# Designing a minibinder against a Synechococcus GGDEF domain

The starting design is a 93-residue minibinder that lays a strand and a helix against a GGDEF domain-containing protein from an unclassified Synechococcus. All structures and binding outcomes here come from computational predictions, and none is measured.

Target sequence: PFALRHQIPLHVLYLDLDGFKQINDRWGHWAGDQTLIQVARQLQAHVRQDDLVARLGGDEFALLVRGIPNSQILGLAERLRQAVQTLLVQAGTETISLSCSVGIASLLELGEGTDPQSLLAAADKALYQAKAEGGNRETLL

Starting binder: GRRRGRVEVYFRGRVFRIEYDDDDDDGKYPPLRRLARRILLAGFILAQLDDDERLEEVRRALERFLRDAAEADVDELEDVFERYVERVERILQ

Folding the sequences together gives this model.
Amino acid sequence: PFALRHQIPLHVLYLDLDGFKQINDRWGHWAGDQTLIQVARQLQAHVRQDDLVARLGGDEFALLVRGIPNSQILGLAERLRQAVQTLLVQAGTETISLSCSVGIASLLELGEGTDPQSLLAAADKALYQAKAEGGNRETLL
Amino acid sequence: GRRRGRVEVYFRGRVFRIEYDDDDDDGKYPPLRRLARRILLAGFILAQLDDDERLEEVRRALERFLRDAAEADVDELEDVFERYVERVERILQ
């Protein structure tokens, strides 16, 4: 199979669970841990095995996605956010309400020659903006 | 008080659990953010290659890095990352 030798799309996505501290406070750390496990499973299910998914401590996740066209990355981010939002995490008779904020930086949007540090910084800034705008949304820089 | 944090990385169907020293604050970046950046930078090179043979070589190097990082003491993480960079540089020559 032939592979194109230029312009491989690359995206960094940072994802933060909205209000995760409140989940731990209200339903305990076991419920928080179960929530994180289920979120990780959803993220893995929506990317390829050669993509990288990382859980960065408490409630933050990072994804490094290769080969998805730039025109499609917002759609992927929306599907990730919706997968998290529709999770059914039970705590006794209650269903835990869940949402997340997603920050995206795309190499081709920032320009060829963008260094890795700048790409990561852009993704972090995008996440900050999504959270500042009220969460439960994805932002591309 | 020595506080250990942990990052979980999922790559090629495996999970790697990497500990870091949560007390190692350099005044600019929290330890978790520094580890996250290192992991993502290690993966960045994969996205720059379209040569199937070198791409697979770098994927194996990244997987080795993640395994070594998961087995390392927190004090060894910088050395583990440096070995990964050296390996990738040789692949890309």

The binder's first strand pairs with a target strand, with backbone hydrogen bonds from binder E8 to target R55 and from binder Y10 to target V53. Along the binder's first helix, L40, L41, F44 and A47 cover a hydrophobic target surface that includes L10, Y14, P116, L119 and L120. Binder R12 and R59 form salt bridges with target D50.

Substitutions always refer to the binder. Each round is compared with the parent sequence, the best design up to that point.

## The first helix and its neighbours

Round 1. Would the F11->M + A47->E variant bind the target less well than the parent sequence?

Result: Yes, it is predicted to bind far less well. On the strand, F11 rests against target D50 and L52, whereas methionine only grazes that area. In the helix, E47 keeps alanine's contact with target L10 and adds a salt bridge to target R66, but binder L46 and L55 lose their hold on that arginine. The new charge pair may not repay the lost packing, though the two substitutions cannot be separated here.

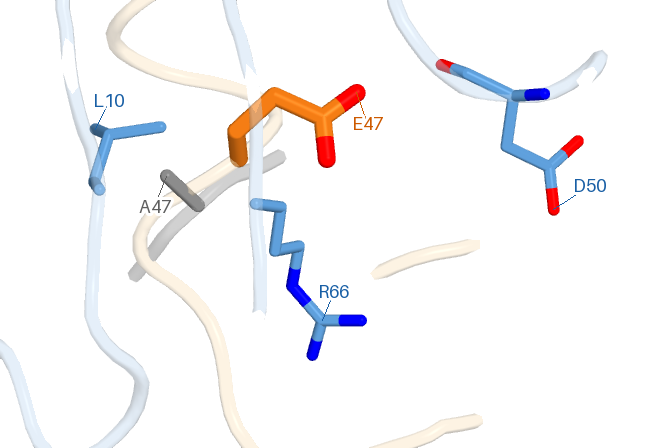
A47->E beside target L10, D50 and R66, with the old side chain gray, the new one orange and target residues blue. In every panel, a dashed line is a polar contact in that particular model; the text goes by what most predictions agree on, which may be fewer bonds.

Round 2. What follows from I39->V + D51->F for target engagement?

Result: Engagement is predicted to weaken. Helix residue I39 packs against target L52, which the shorter valine scarcely reaches. Loop position 51 has no steady contact either way. Binder F44 gains contacts, but F11 loses target L52, and L46 and L55 lose target R66. Poorer cover of L52 is a plausible cause.

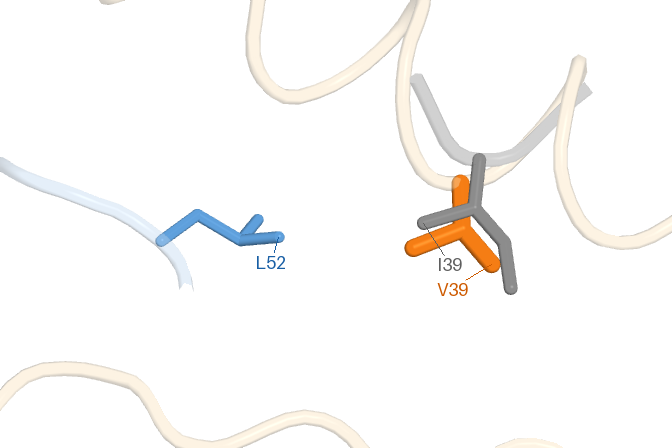
I39->V beside target L52.

Round 3. How does R33->L alter the way the binder recognises the target?

Result: Predicted recognition is essentially unchanged. Helix residue R33 forms salt bridges with target E60 and D124, while leucine makes no lasting contact. These bridges appear dispensable, perhaps because water competes well for charges at an interface rim.

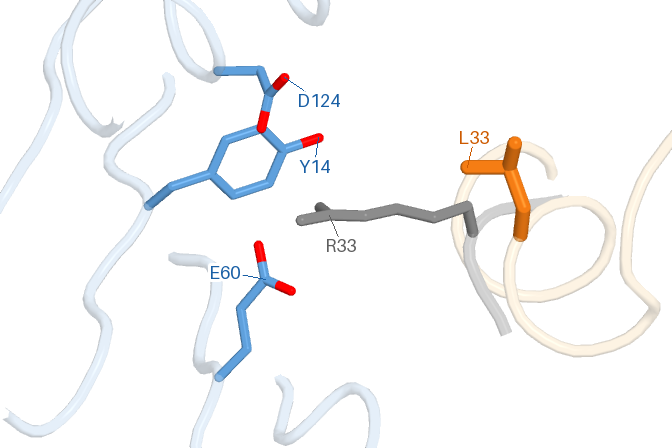
R33->L with target Y14, E60 and D124.

Round 4. What impact does L49->Y have on binding strength?

Result: Computed binding strength stays about the same. This loop residue hydrogen-bonds to target R66 through its backbone, which tyrosine does just as leucine does.

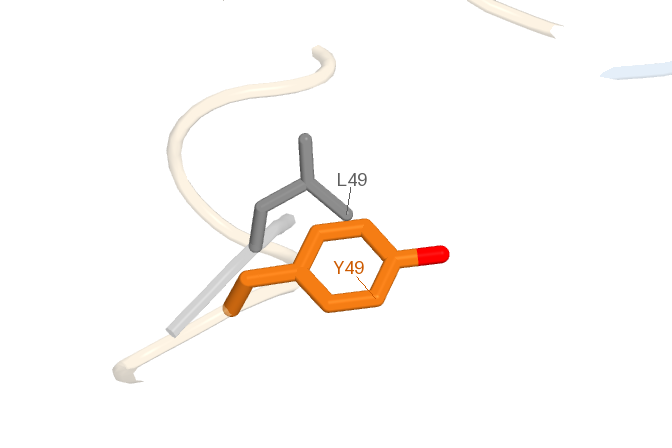
L49->Y, with no target residue near enough to be drawn.

## The paired strand and the surfaces around L52 and L56

Round 5. Would E8->M + R33->W bind less well than the parent sequence?

Result: No, it is expected to bind about as well. M8 gives up the salt bridge to target R55 but retains the backbone bond and packs against that side chain. W33 loses the bridges to target E60 and D124 and only brushes Q117, which binder R37 now packs against. Neither position seems to depend on its charge.

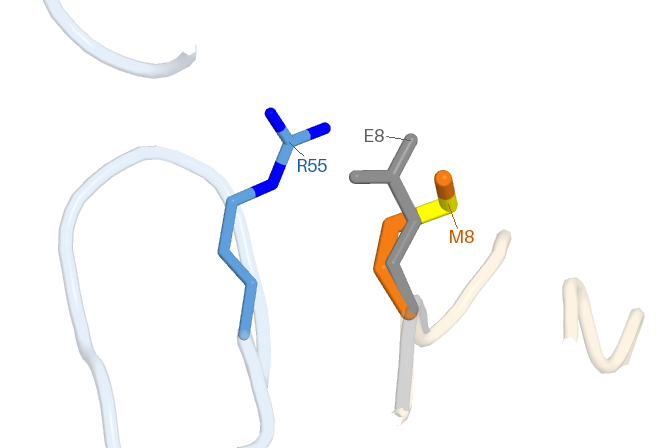
E8->M beside target R55.

Round 6. What does F11->V mean for target engagement?

Result: Predicted engagement is much weaker. Valine still meets target D50 but cannot match the ring's reach to L52. Binder L46 and L55 lose target R66, and R59 stops packing against target D50, although A47 gains a backbone bond to R66. This single substitution suggests that the ring both covers L52 and steadies nearby contacts. Its loss could also explain round 1.

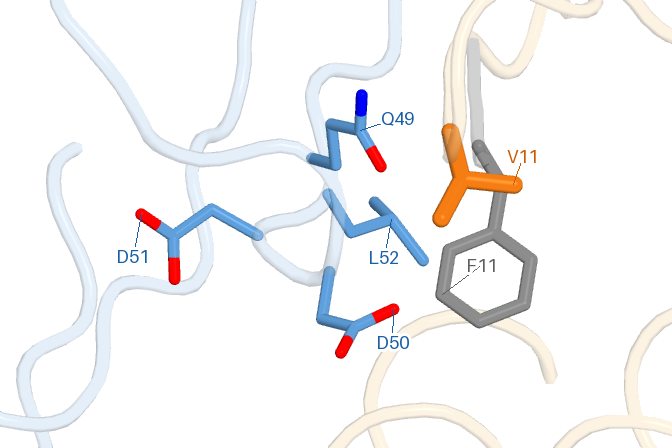
F11->V with target Q49, D50, D51 and L52.

Round 7. How does V7->Q + D52->W affect recognition of the target?

Result: Modelled recognition worsens sharply. Like valine, Q7 packs against target L56, and it adds a hydrogen bond to that residue's backbone. Loop position 52 has no steady contact before or after. The binder shifts: E8 loses its side-chain contacts with target R55, and L32 leaves target L56. New contacts from binder R37, F44 and A47 evidently do not compensate, and either substitution could drive the shift.

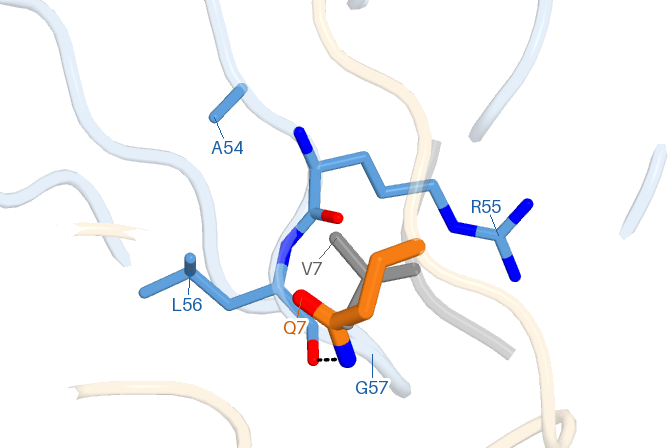
V7->Q with target A54, R55, L56 and G57.

Round 8. What effect does L32->V + A47->F have on binding strength?

Result: Predicted strength is about level. V32 preserves the helix's contact with target L56. F47 extends beyond target L10 to D51, L64, V65 and R66, and bonds to R66 through its backbone. Meanwhile, binder L46 loses its bond to R66, and E8 stops packing against target R55. The broader contact brings no net gain.

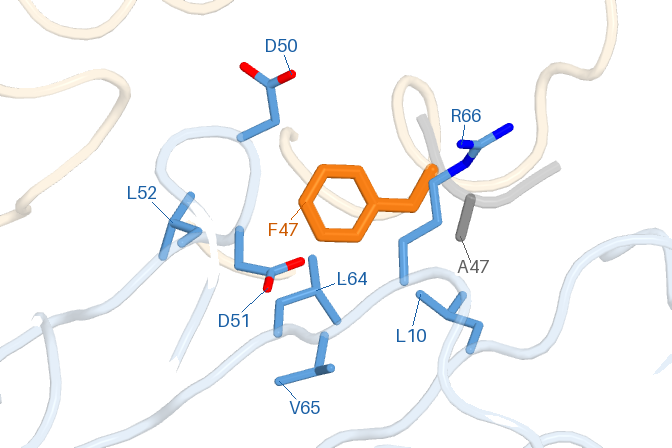
A47->F among target L10, D50, D51, L52, L64, V65 and R66.

Round 9. Would V7->E + L32->Y bind less well than the parent sequence?

Result: Yes, the prediction is for poorer binding. Both positions still pack against target L56, so the contacts offer no clear explanation. A charge beside that leucine, or the bulk of tyrosine, might be unfavorable.

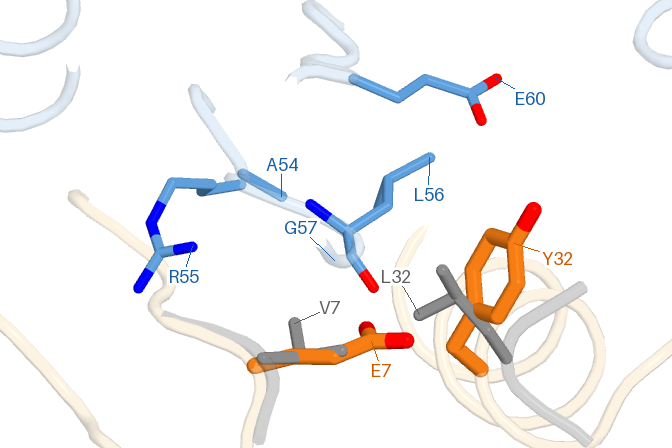
V7->E + L32->Y with target A54, R55, L56, G57 and E60.

## The loops and the hydrophobic centre

Round 10. What is the consequence of Q48->Y + D50->P for target engagement?

Result: Engagement is predicted to strengthen, and this variant becomes the parent sequence. At the end of the helix, Q48 has no steady partner, whereas tyrosine packs against target L4 and L107. In the following loop, binder D50 skims target H6, I8 and R66, and proline skims only R66. Binder D51 gains a salt bridge to R66. The ring may extend the hydrophobic interface while proline restrains the loop, but neither is tested alone.

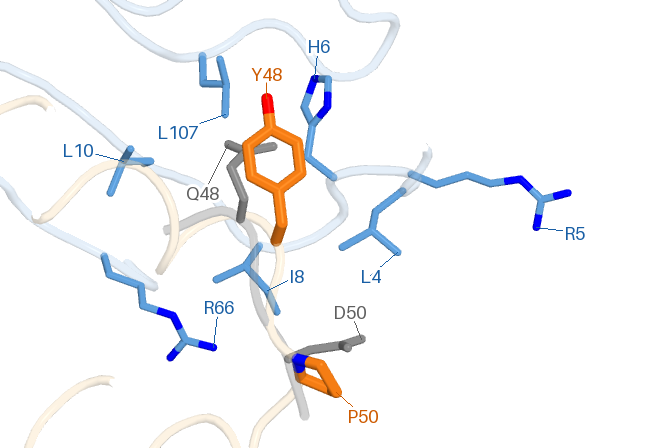
Q48->Y + D50->P with target L4, R5, H6, I8, L10, R66 and L107.

Round 11. How does E8->K + L40->Y change recognition?

Result: Predicted recognition worsens. K8 keeps the backbone bond to target R55 but replaces a salt bridge with neighbouring positive charges. In mid-helix, L40 contacts target Y14, A62 and L120, while tyrosine meets V12, L64 and P116 instead. Binder I45 also loses target F2. Repulsion, an awkward fit for the ring, or both could be responsible.

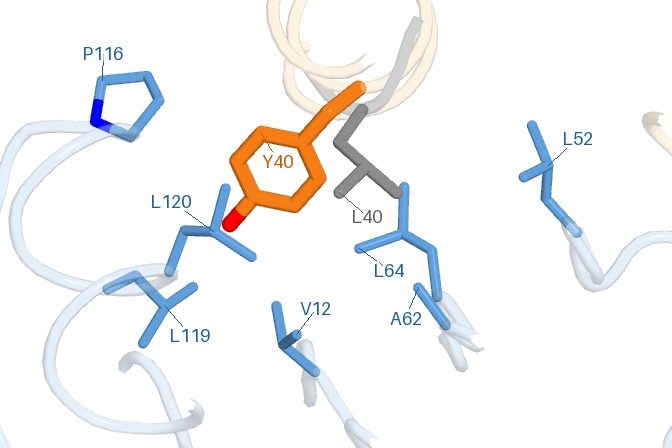
L40->Y among target V12, L52, A62, L64, P116, L119 and L120.

Round 12. How does binding strength respond to R12->K + P50->T?

Result: Computed strength falls steeply. In the loop after the strand, K12 retains the backbone bond to target Q49 but loses arginine's bridge to target D50. T50 packs against target H6 and I8, and Y48 gains target F2, yet binder D51 loses its bridge to R66. Arginine's forked head and proline's rigidity may each support a useful charge pair.

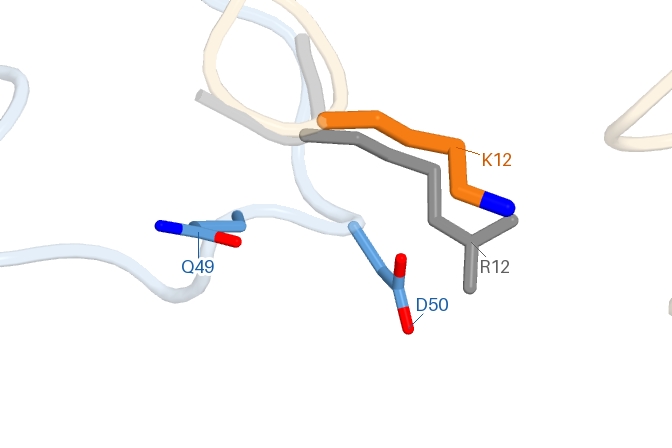
R12->K beside target Q49 and D50.

## The strand edge and both ends of the helix

Round 13. Would E8->L + Y10->K bind less well than the parent sequence?

Result: Yes, it is modelled as binding less well. Both backbone bonds survive, but L8 packs against target R55 without a salt bridge. Y10 spans target A40, Q44 and V53, whereas the lysine side chain packs only against Q44 and hydrogen-bonds to it. Since methionine is tolerated at position 8 in round 5, the lost bridge alone seems an unlikely explanation.

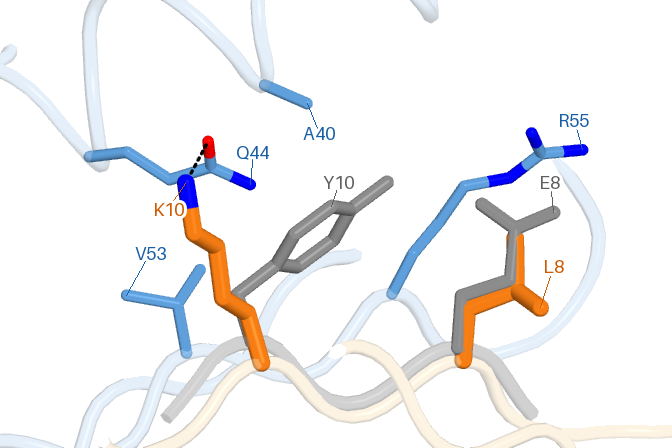
E8->L + Y10->K with target A40, Q44, V53 and R55.

Round 14. What does L32->Q do to target engagement?

Result: Predicted engagement is stronger, and Q32 joins the parent sequence. Glutamine packs against target L56 as leucine does, and neighbouring binder R33 adds packing against target E60. A polar tip may suit this edge of the interface, although so small a change in contacts leaves the reason uncertain.

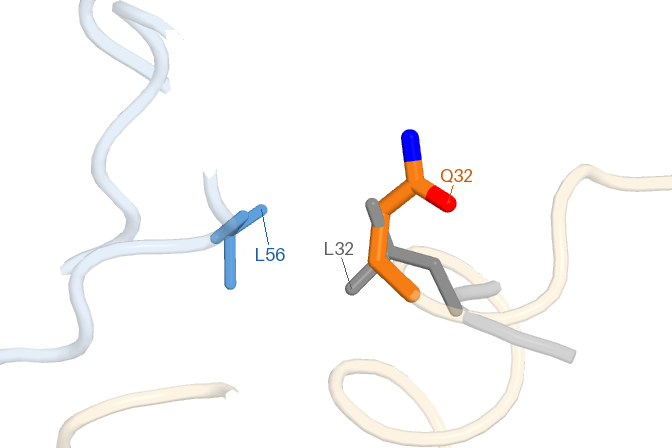
L32->Q beside target L56.

Round 15. How does R6->Q + A47->L influence recognition?

Result: Recognition is predicted to decline. Strand position 6 only brushes the target around R55 and G57 with either side chain. In the current parent, A47 packs against target L10 and shares a backbone bond with target I8. Leucine keeps both and adds target Q7 and L107, so lost contacts do not account for the decline.

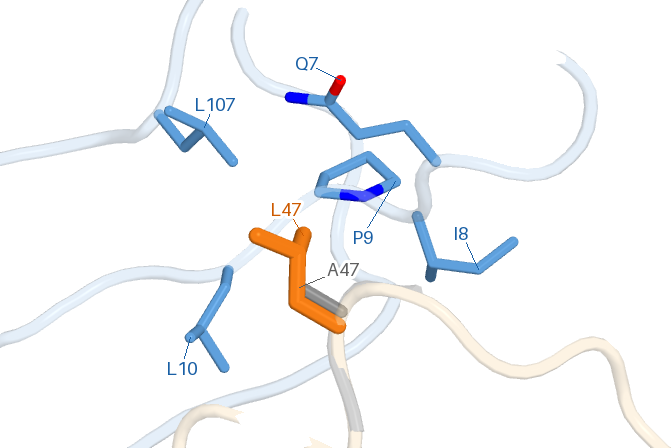
A47->L with target Q7, I8, P9, L10 and L107.

Round 16. What impact does A47->L alone have on binding strength?

Result: Predicted strength decreases. Here leucine packs against target L10, L64 and R66 but loses the backbone bond to I8. Binder L40 and Y48 gain contacts, while Q32, R33 and R37 lose packing against target L56, E60 and L120 respectively. Leucine may unsettle the helix's seating in this parent. Size alone is a doubtful explanation, since round 8 accommodates phenylalanine in a different background.

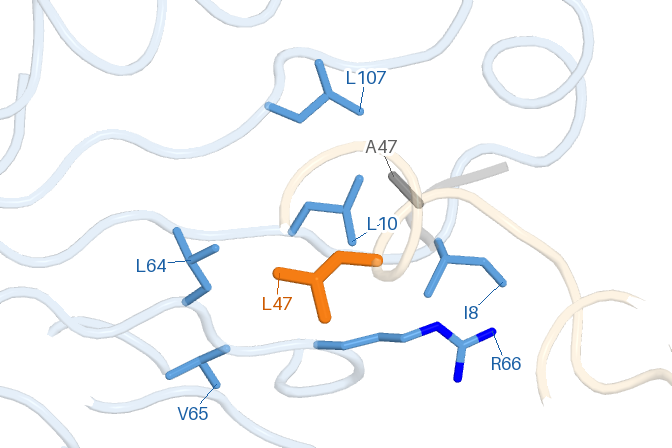
A47->L with target I8, L10, L64, V65, R66 and L107.

Round 17. Would E8->D + Y10->T bind less well than the parent sequence?

Result: No, predicted binding is comparable. The shorter D8 loses the salt bridge to target R55. T10 gives up packing against target A40 and V53 but still touches Q44 and hydrogen-bonds to it. Both backbone bonds persist, apparently leaving the strand well enough anchored.

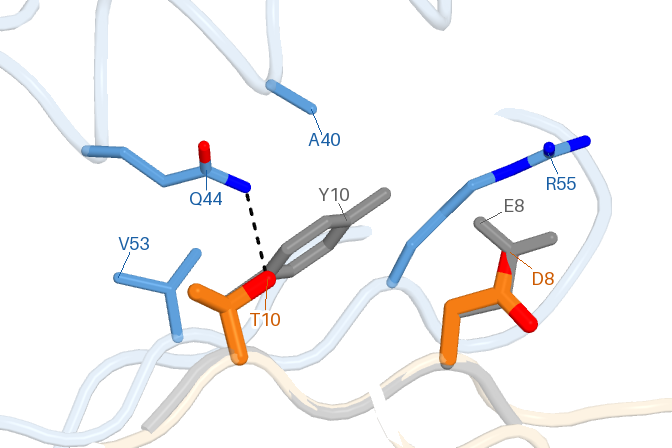
E8->D + Y10->T with target A40, Q44, V53 and R55.

Round 18. What follows from Y10->T alone for target engagement?

Result: Computed engagement is about the same. Threonine again trades the ring's broad packing for a hydrogen bond to target Q44, keeping the backbone bond to V53. Lysine makes similar contacts in round 13, so that decline may reflect its charge, its flexibility or the accompanying E8->L.

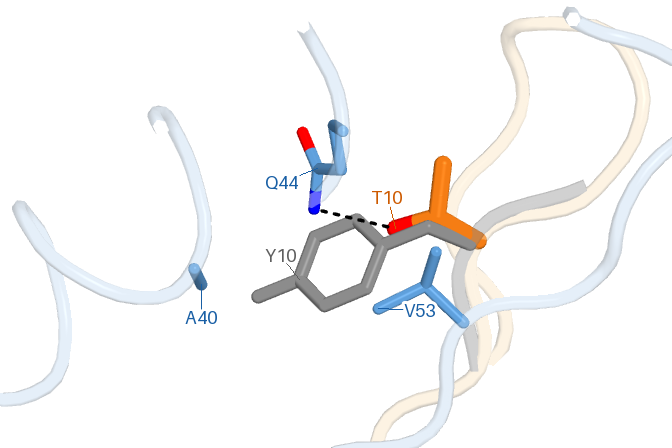
Y10->T with target A40, Q44 and V53.

## The complete interface

The best design is the round 14 variant, carrying L32->Q + Q48->Y + D50->P. It is predicted to bind better than the starting design, with a confidently modelled interface.

Final binder: GRRRGRVEVYFRGRVFRIEYDDDDDDGKYPPQRRLARRILLAGFILAYLPDDERLEEVRRALERFLRDAAEADVDELEDVFERYVERVERILQ

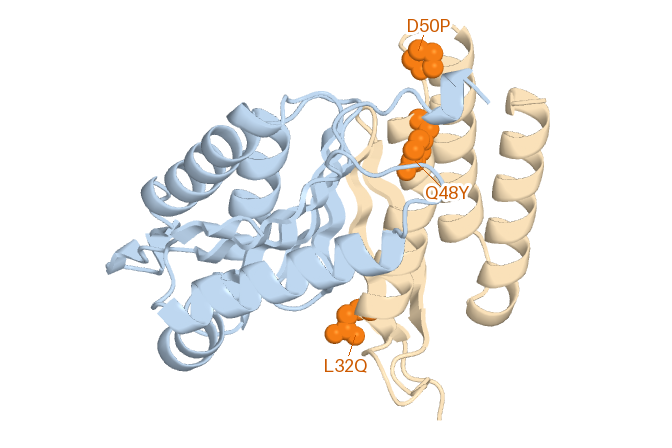
The whole final complex, with the target pale blue, the binder pale orange and side chains that differ from the start as orange spheres.

The predictions favor a binder that pairs its strand with target V53 and R55 and lays hydrophobic helix residues, here L40, L41 and F44, across the surface around target L10, Y14, P116 and L120. The clearest side-chain preference is for the ring of binder F11 over target L52. Binder Q32 suits the edge at target L56, and alanine is preferred to leucine at binder position 47.

Paired substitutions give more tentative support to binder Y48 with P50, to R12 facing target D50, and to keeping nonpolar V7, I39 and L40. Binder positions 33 and 49 tolerate the replacements tried, position 10 accepts threonine, and position 8 can do without its salt bridge.

The predictions argue against shrinking binder F11 and, less certainly, against lysine at binder positions 8, 10 or 12. Added contacts alone do not reliably improve predicted binding, especially when those already seating the strand and helix are lost.